A helical minibinder for bacterial phenylalanine-4-hydroxylase

The surface this binder covers on bacterial phenylalanine-4-hydroxylase is made of several helices and the loops between them. It mixes aromatic and aliphatic side chains with a scattering of acidic ones. The binder, 79 residues long, lays its first and third helices across it.

Target sequence: MEPDVFHDVFGHVPLLFDQVFADYLQQYGLGGPKAIAHDAVDILARLYWYMVEFGLIMTEDGVKAYGAGMLSSFGETQYSVDDPTPNRISFDLERVMRTRYWIDRYQSTYFVLPSFEKLFRDSIDTDFGPLYEKLKALEPYAPDAVLATDHVIHRGVGITGA

Starting binder sequence: SRSARIRRMIRDTKNFLRLLKRILGKLEERGRRNPGLLRDPYYQKIVRVQREDIRLVKESIEELKRELVEAEIEEGILQ

The two are predicted to dock like this:
């Protein structure tokens, strides 16, 4: 991957992101110990992948990338926001945590936060212990799945759109 | 068995640790390539949080290893 001069895609939000998202990470279930106690680290990994590594957020100027993985890749930043191929689906905590992801390629789906406060609030209001046990009993979704209950921002045309 | 379950938990937790380290590595590489980023409060906080998560997960692995020994003693595998 070629290095790029990289601007923060989400301009003025770094301080807000630091306050809310860091509190979330330290306090409420993105931390490893609780997931480990419930034998649910794979479920927690999905939340990290989609929201920490490859997260998108809706702004007044449209969808923007904020994820840590995208800070190092201009190509994936642009792909996640603009390309017609992947799904862009509104964030839902359980929906994200049930969705498998690709490690070695661009994602089939990106999840879009309405705000960092939504991620924080949903995480505080949810007891992750029972959530992990619920999700462990359910089949995960394929990376490209689109559900009838999804709030779909963009329905992907898929890699095989030929 | 309890010991088999704990072994799987250790394996999964080590895999999660590798994910956390990969994320931190990407962030650190970004900072090396763009030194101005090292002064960005958002960057600094995310790096600090990732390092703390790594530390906590490492401690949890060591705890699971101790629990594994106990389980293996209970099961007659170890003395």
């Amino acid at each position: 991957m070629e290095p790029d001069v990289f601007h923060d895609v989400f301009g003025h939000v770094p301080l807000l992101f630091d306050q809310v998202f860091a509190d979330y990470l330290q306090q409420y279930g993105l931390g490893g110990p609780k997931a480990i106690a419930h034998d649910a680290v794979d479920i927690l990994a999905r939340l990290y992948w989609y929201m920490v590594e490859f997260g998108l957020i809706m702004t007044e100027d449209g969808v923007k990338a904020y994820g840590a993985g995208m800070l190092s890749s201009f190509g994936e930043t642009q792909y996640s926001v603009d390309d017609p191929t992947p799904n862009r689906i509104s964030f839902d905590l359980e929906r994200v945590m049930r969705t498998r992801y690709w490690i070695d390629r661009y994602q089939s789906t990106y999840f879009v936060l309405p705000s960092f406060e939504k991620l924080f609030r949903d995480s505080i209001d949810t007891d992750f212990g029972p959530l992990y046990e619920k999700l462990k009993a359910l089949e995960p979704y394929a990376p490209d799945a689109v559900l009838a209950t999804d709030h779909v921002i963009h329905r992907g045309v898929g890699i095989t759109g030929a | 068995s309890r010991s088999a379950r704990i072994r799987r938990m250790i394996r999964d937790t080590k895999n999660f640790l590798r994910l956390l380290k990969r994320i931190l590595g990407k962030l650190e590489e970004r900072g090396r390539r763009n030194p101005g980023l090292l002064r960005d409060p958002y960057y600094q906080k995310i790096v600090r949080v990732q390092r703390e998560d790594i530390r906590l997960v490492k401690e949890s692995i060591e705890e699971l290893k101790r629990e594994l020994v106990e389980a293996e003693i209970e099961e007659g595998i170890l003395q």

Nothing here is measured: both the structures and the effects on binding come from a prediction model. Each mutant carries one replacement and is ranked against the current lead, the best design so far, which at first is the starting binder.

1. Alanine in place of Lys45 is worth a look, because it impairs predicted binding to the target. From the binder's third helix, Lys45 rests against the target's Asp18 and Ala22. With alanine, the model cannot place the binder reliably, which suggests that the long, positive side chain matters beside this acidic stretch. Lys45 stays.

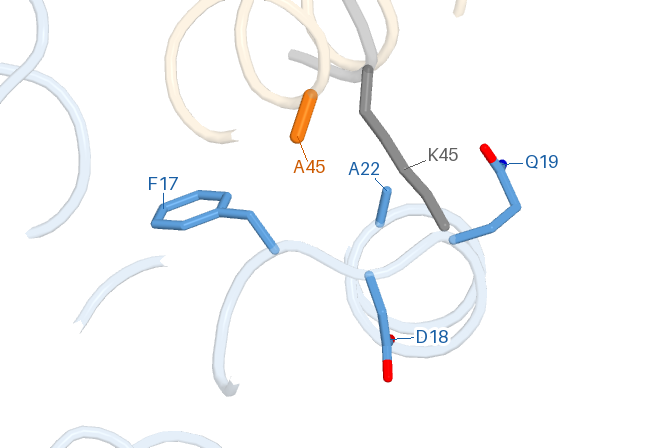
Alanine in place of binder Lys45, with the old side chain gray, the new one orange, and target Phe17, Asp18, Gln19 and Ala22 blue. Only one of the repeated predictions is pictured each time, with dashes for its possible hydrogen bonds; a bond that most other predictions lack is treated as absent in the text.

2. Following a change to serine in place of Asp12, the complex shows about the same predicted binding. Asp12, on the first helix, sits near the target's Asp39, which is also negative. Serine removes that pairing and only grazes target Val41. Neither this relief nor some added packing along the third helix brings a clear benefit, so the lead is unchanged.

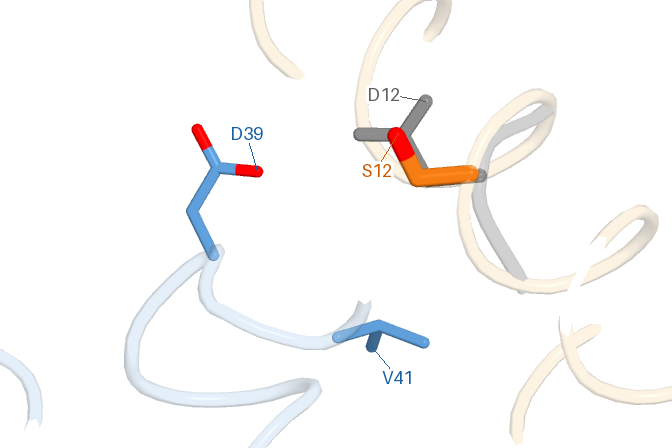
Serine in place of binder Asp12, beside target Asp39 and Val41.

3. Probably, glutamate in place of Asp12 leaves the binder holding the target about as tightly, as modelled. The longer acid lies near both Asp39 and Asp42 of the target. Elsewhere, binder Tyr42 gains a hydrogen bond to target Gln19 while binder Asp53 loses its own to target Tyr48, changes that may offset each other. Asp12 remains.

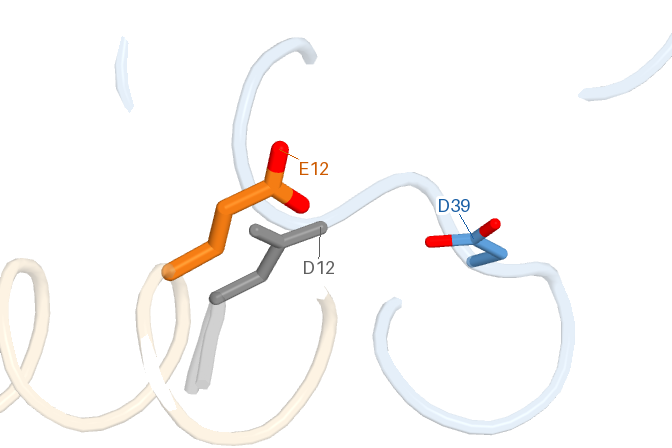
Glutamate in place of binder Asp12, beside target Asp39.

4. The mutant with tryptophan in place of Asp53 is built from the current lead, and it is predicted to be the weaker binder. Asp53, on the third helix, forms a hydrogen bond with the target's Tyr48. The mutant has no dependable docked arrangement, so we can only infer that the bulky ring forfeits this bond or crowds the site. Aspartate is kept.

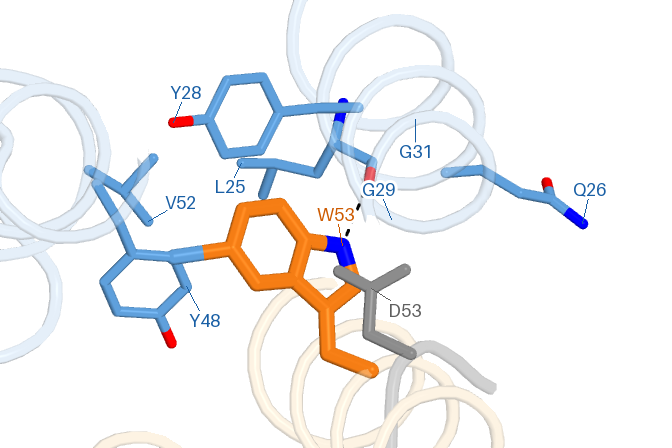
Tryptophan in place of binder Asp53, with target residues including Leu25, Tyr28, Gly29 and Tyr48.

5. As a result of asparagine in place of Tyr42, predicted affinity increases greatly. On the third helix, tyrosine lies against the target's Phe17 and Asp18. Asparagine forms a hydrogen bond to the backbone of Phe17 and nestles against Phe17, Gln19 and Ala22. Binder Leu37 and Tyr43 now also reach target Phe17, and binder Ile46 meets target Ala22. The small amide seems to let this whole region settle closer. This mutant becomes the current lead.

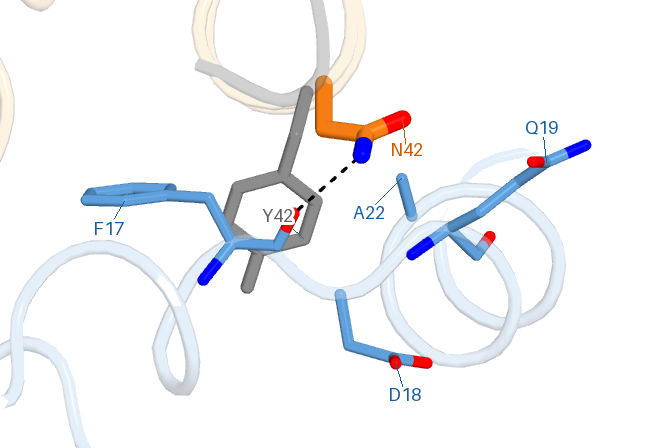
Asparagine in place of binder Tyr42, with the old binder overlaid on the new pose, beside target Phe17, Asp18, Gln19 and Ala22.

6. For the mutant with glutamate in place of Phe16, predicted binding deteriorates sharply. Phe16 projects from the first helix into a hydrophobic patch formed by the target's Val41, Leu44, Ala45 and Tyr48. With glutamate, the binder's position becomes uncertain. Trading a greasy ring for a charge that prefers water is the likely cost, and Phe16 stays.

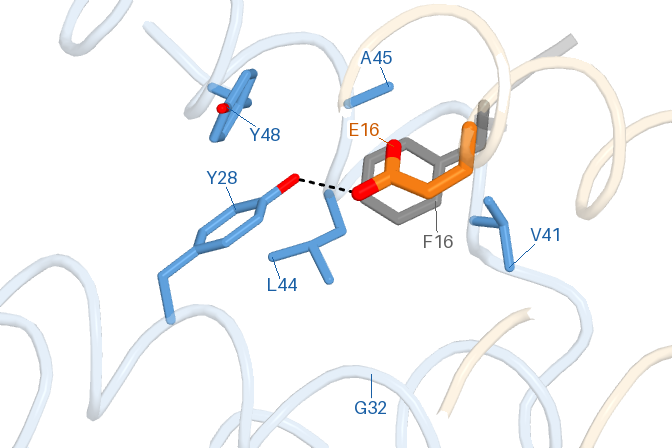
Glutamate in place of binder Phe16, with target residues including Val41, Leu44, Ala45 and Tyr48.

7. Leucine in place of Val49 deserves a look, because it severely impairs modelled binding. Both side chains touch the target's Leu25 and Gln26 from the third helix, so the local contacts do not explain the drop. Farther off, binder Glu52 and Asp53 leave target Leu30, and binder Arg30 loses its hydrogen bond to the backbone of target Leu71. Perhaps the longer side chain nudges the binder out of position. Valine is retained.

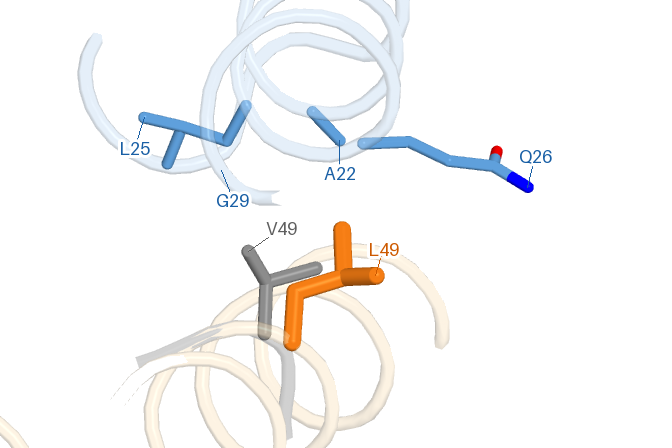
Leucine in place of binder Val49, beside target Ala22, Leu25, Gln26 and Gly29.

8. Following a switch to tyrosine in place of Arg8, the complex shows impaired binding in the prediction. Arg8, on the first helix, forms a salt bridge with the target's Asp39, whereas neutral tyrosine finds no lasting partner. Elsewhere the binder gains packing on target Tyr48 and loses it on target Leu30. The missing charge pair is a plausible cause, and Arg8 stays.

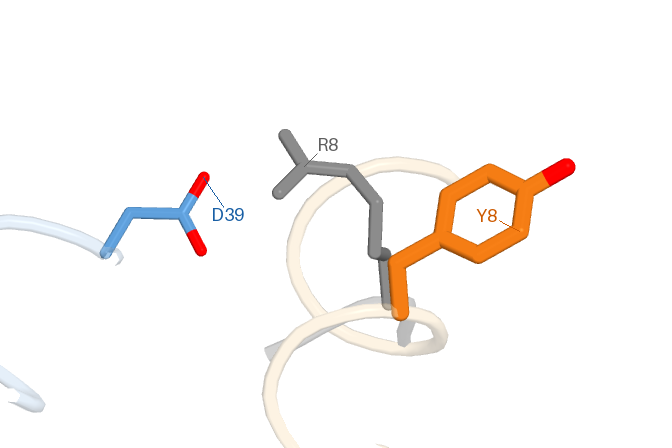
Tyrosine in place of binder Arg8, beside target Asp39.

9. Tyrosine in place of Phe16 is expected to leave the binder holding the target less tightly. The added hydroxyl makes a hydrogen bond to the target's Tyr28, but the ring loses touch with Leu44 and Tyr48. Binder Gln50 also takes over from Asp53 in bonding to target Tyr48. As with glutamate, the patch appears to prefer a wholly nonpolar side chain. The lead keeps phenylalanine.

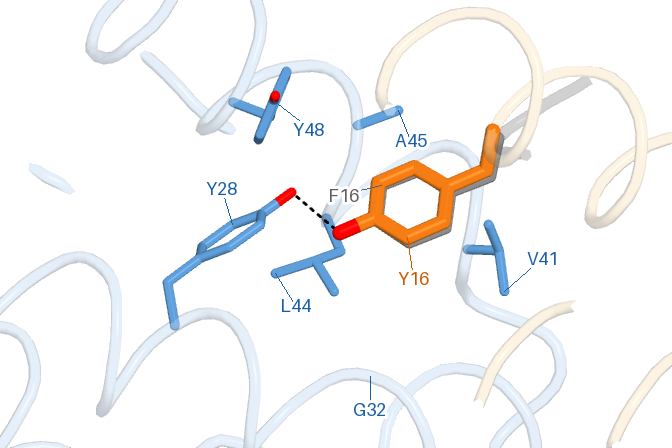
Tyrosine in place of binder Phe16, with target residues including Tyr28, Val41, Leu44 and Tyr48.

10. The mutant with aspartate in place of Asn34 is made from the current lead, and it is computed to be the stronger binder. Asn34 sits in a binder loop and just brushes the target's Phe6 and His7, while aspartate makes no stable contact. Binder Arg30 gains packing against target Pro14, but the contacts offer little further explanation. Asp34 is carried forward alongside Asn42.

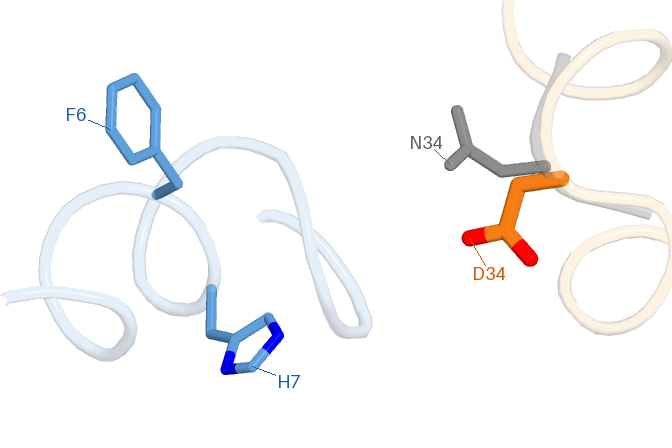
Aspartate in place of binder Asn34, near target Phe6 and His7.

11. As a result of histidine in place of Lys26, modelled affinity increases. On the first helix, lysine forms a salt bridge with the target's Glu53 and touches Gly69. Histidine holds Glu53 through a hydrogen bond and lies against both Ala68 and Gly69. Its compact ring may fit these small residues better while still offering the acid a polar partner. His26 joins the current lead.

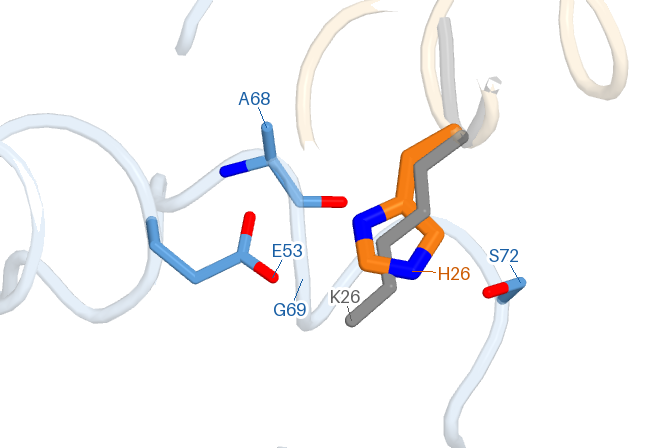
Histidine in place of binder Lys26, beside target Glu53, Ala68, Gly69 and Ser72.

12. For the mutant with lysine in place of Asp12, binding is predicted to deteriorate. Where aspartate faces like charges, lysine makes salt bridges to the target's Asp39 and Asp42, plus a hydrogen bond to the Asp39 backbone. Binder Arg30 does slip off target Pro14, but the local contacts look favorable and do not account for the result. Asp12 stays.

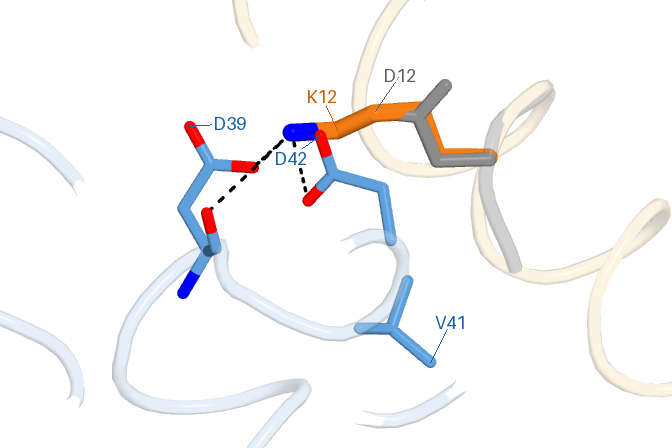
Lysine in place of binder Asp12, beside target Asp39, Val41 and Asp42.

13. Valine in place of Leu19 is worth a look, because it hardly moves predicted binding. Leu19, on the first helix, touches the target's Ala45, Tyr48 and Trp49. The shorter valine keeps Trp49 and picks up target Tyr101, while binder Arg18 reaches target Ile103. One set of packing contacts apparently stands in for another, and the lead retains leucine.

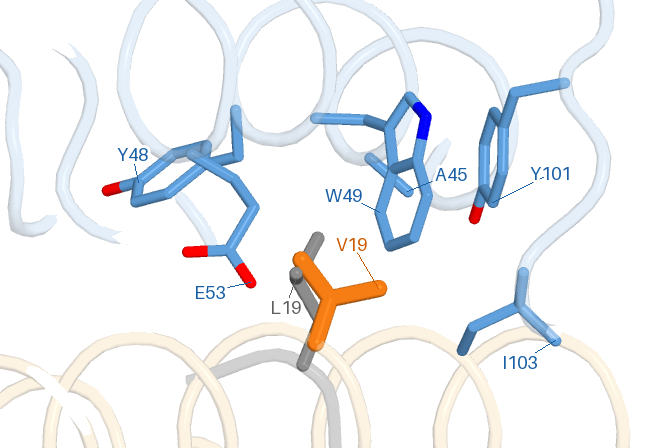
Valine in place of binder Leu19, with target residues including Ala45, Tyr48, Trp49 and Tyr101.

14. Following a change to leucine in place of His26, the modelled complex shows greatly impaired binding. Leucine cannot reproduce histidine's hydrogen bond to the target's Glu53, and it only skims that residue, Ala68, Gly69 and Leu71. Binder Ile23 also loses touch with Glu53, and packing against target Leu30 thins out. Both polarity and fit seem to suffer, so His26 stays.

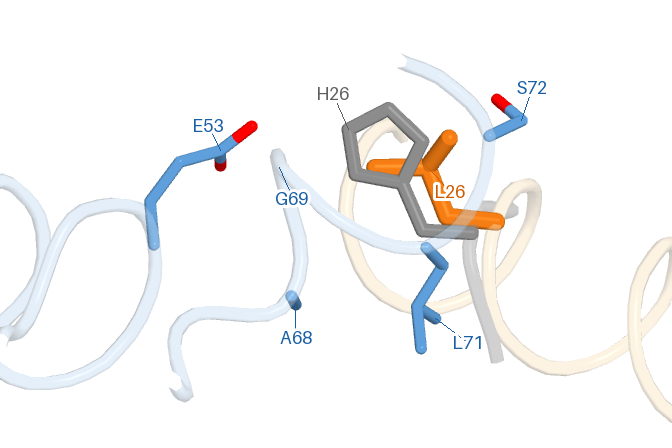
Leucine in place of binder His26, beside target Glu53, Ala68, Gly69, Leu71 and Ser72.

15. Probably, methionine in place of Arg30 leaves predicted binding about as tight as before. Arg30, on the first helix, leans on the target's Pro14 and Leu71. Methionine keeps Leu71 and trades Pro14 for target Phe17 and Ala68. This suggests that, in the current lead, a long side chain can serve here without a charge. The replacement is not carried forward.

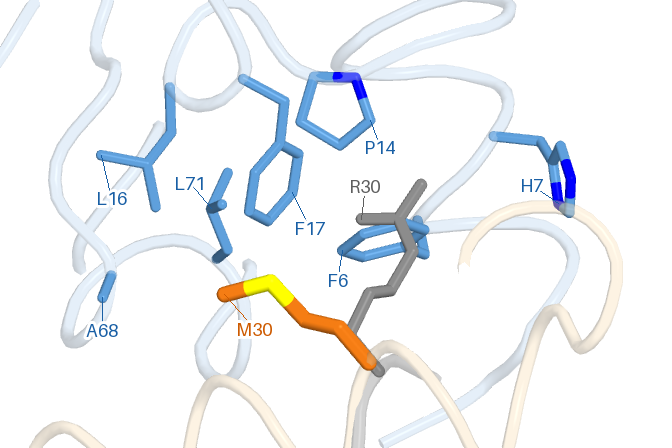
Methionine in place of binder Arg30, with target residues including Pro14, Phe17, Ala68 and Leu71.

16. The mutant with isoleucine in place of His26 is built from the current lead, and it is predicted to be the weaker binder. Isoleucine settles against the target's Leu71 and Ser72, giving up histidine's contacts with Glu53, Ala68 and Gly69. That alternative packing may be why it costs less than leucine, though neither can form a hydrogen bond with the acid. Histidine remains.

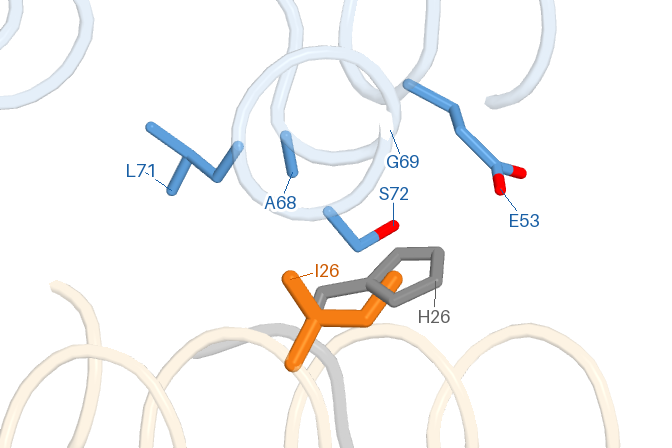
Isoleucine in place of binder His26, beside target Glu53, Ala68, Gly69, Leu71 and Ser72.

The best design in the series carries asparagine in place of Tyr42, aspartate in place of Asn34 and histidine in place of Lys26. Its predicted binding is far better than that of the starting binder, and its interface is modelled with confidence.

Final binder sequence: SRSARIRRMIRDTKNFLRLLKRILGHLEERGRRDPGLLRDPNYQKIVRVQREDIRLVKESIEELKRELVEAEIEEGILQ

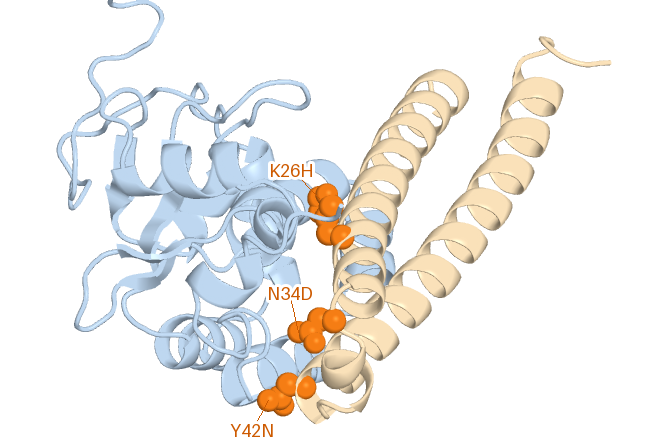
The whole final complex, with the target pale blue, the binder pale orange and the side chains that differ from the start as orange spheres.

So what does this target want from a binder? On the first helix, the predictions favor phenylalanine at position 16 for the hydrophobic patch around target Tyr48, arginine at 8 for target Asp39, and a hydrogen bond donor at 26 for target Glu53, with histidine ahead of lysine. On the third helix, they favor a small amide at 42 to meet the backbone of target Phe17, lysine at 45, compact valine at 49, and aspartate at 53 to pair with target Tyr48. Aspartate is preferred at loop position 34, for unclear reasons.

Binder positions 19 and 30 tolerate the nonpolar alternatives tried, and position 12 accepts serine or either acid. The predictions argue against added polarity at 16, aliphatic side chains at 26, extra bulk at 49 or 53, and giving up the long, positive side chains at 8 and 45. They also disfavor lysine at 12, however attractive its salt bridges look.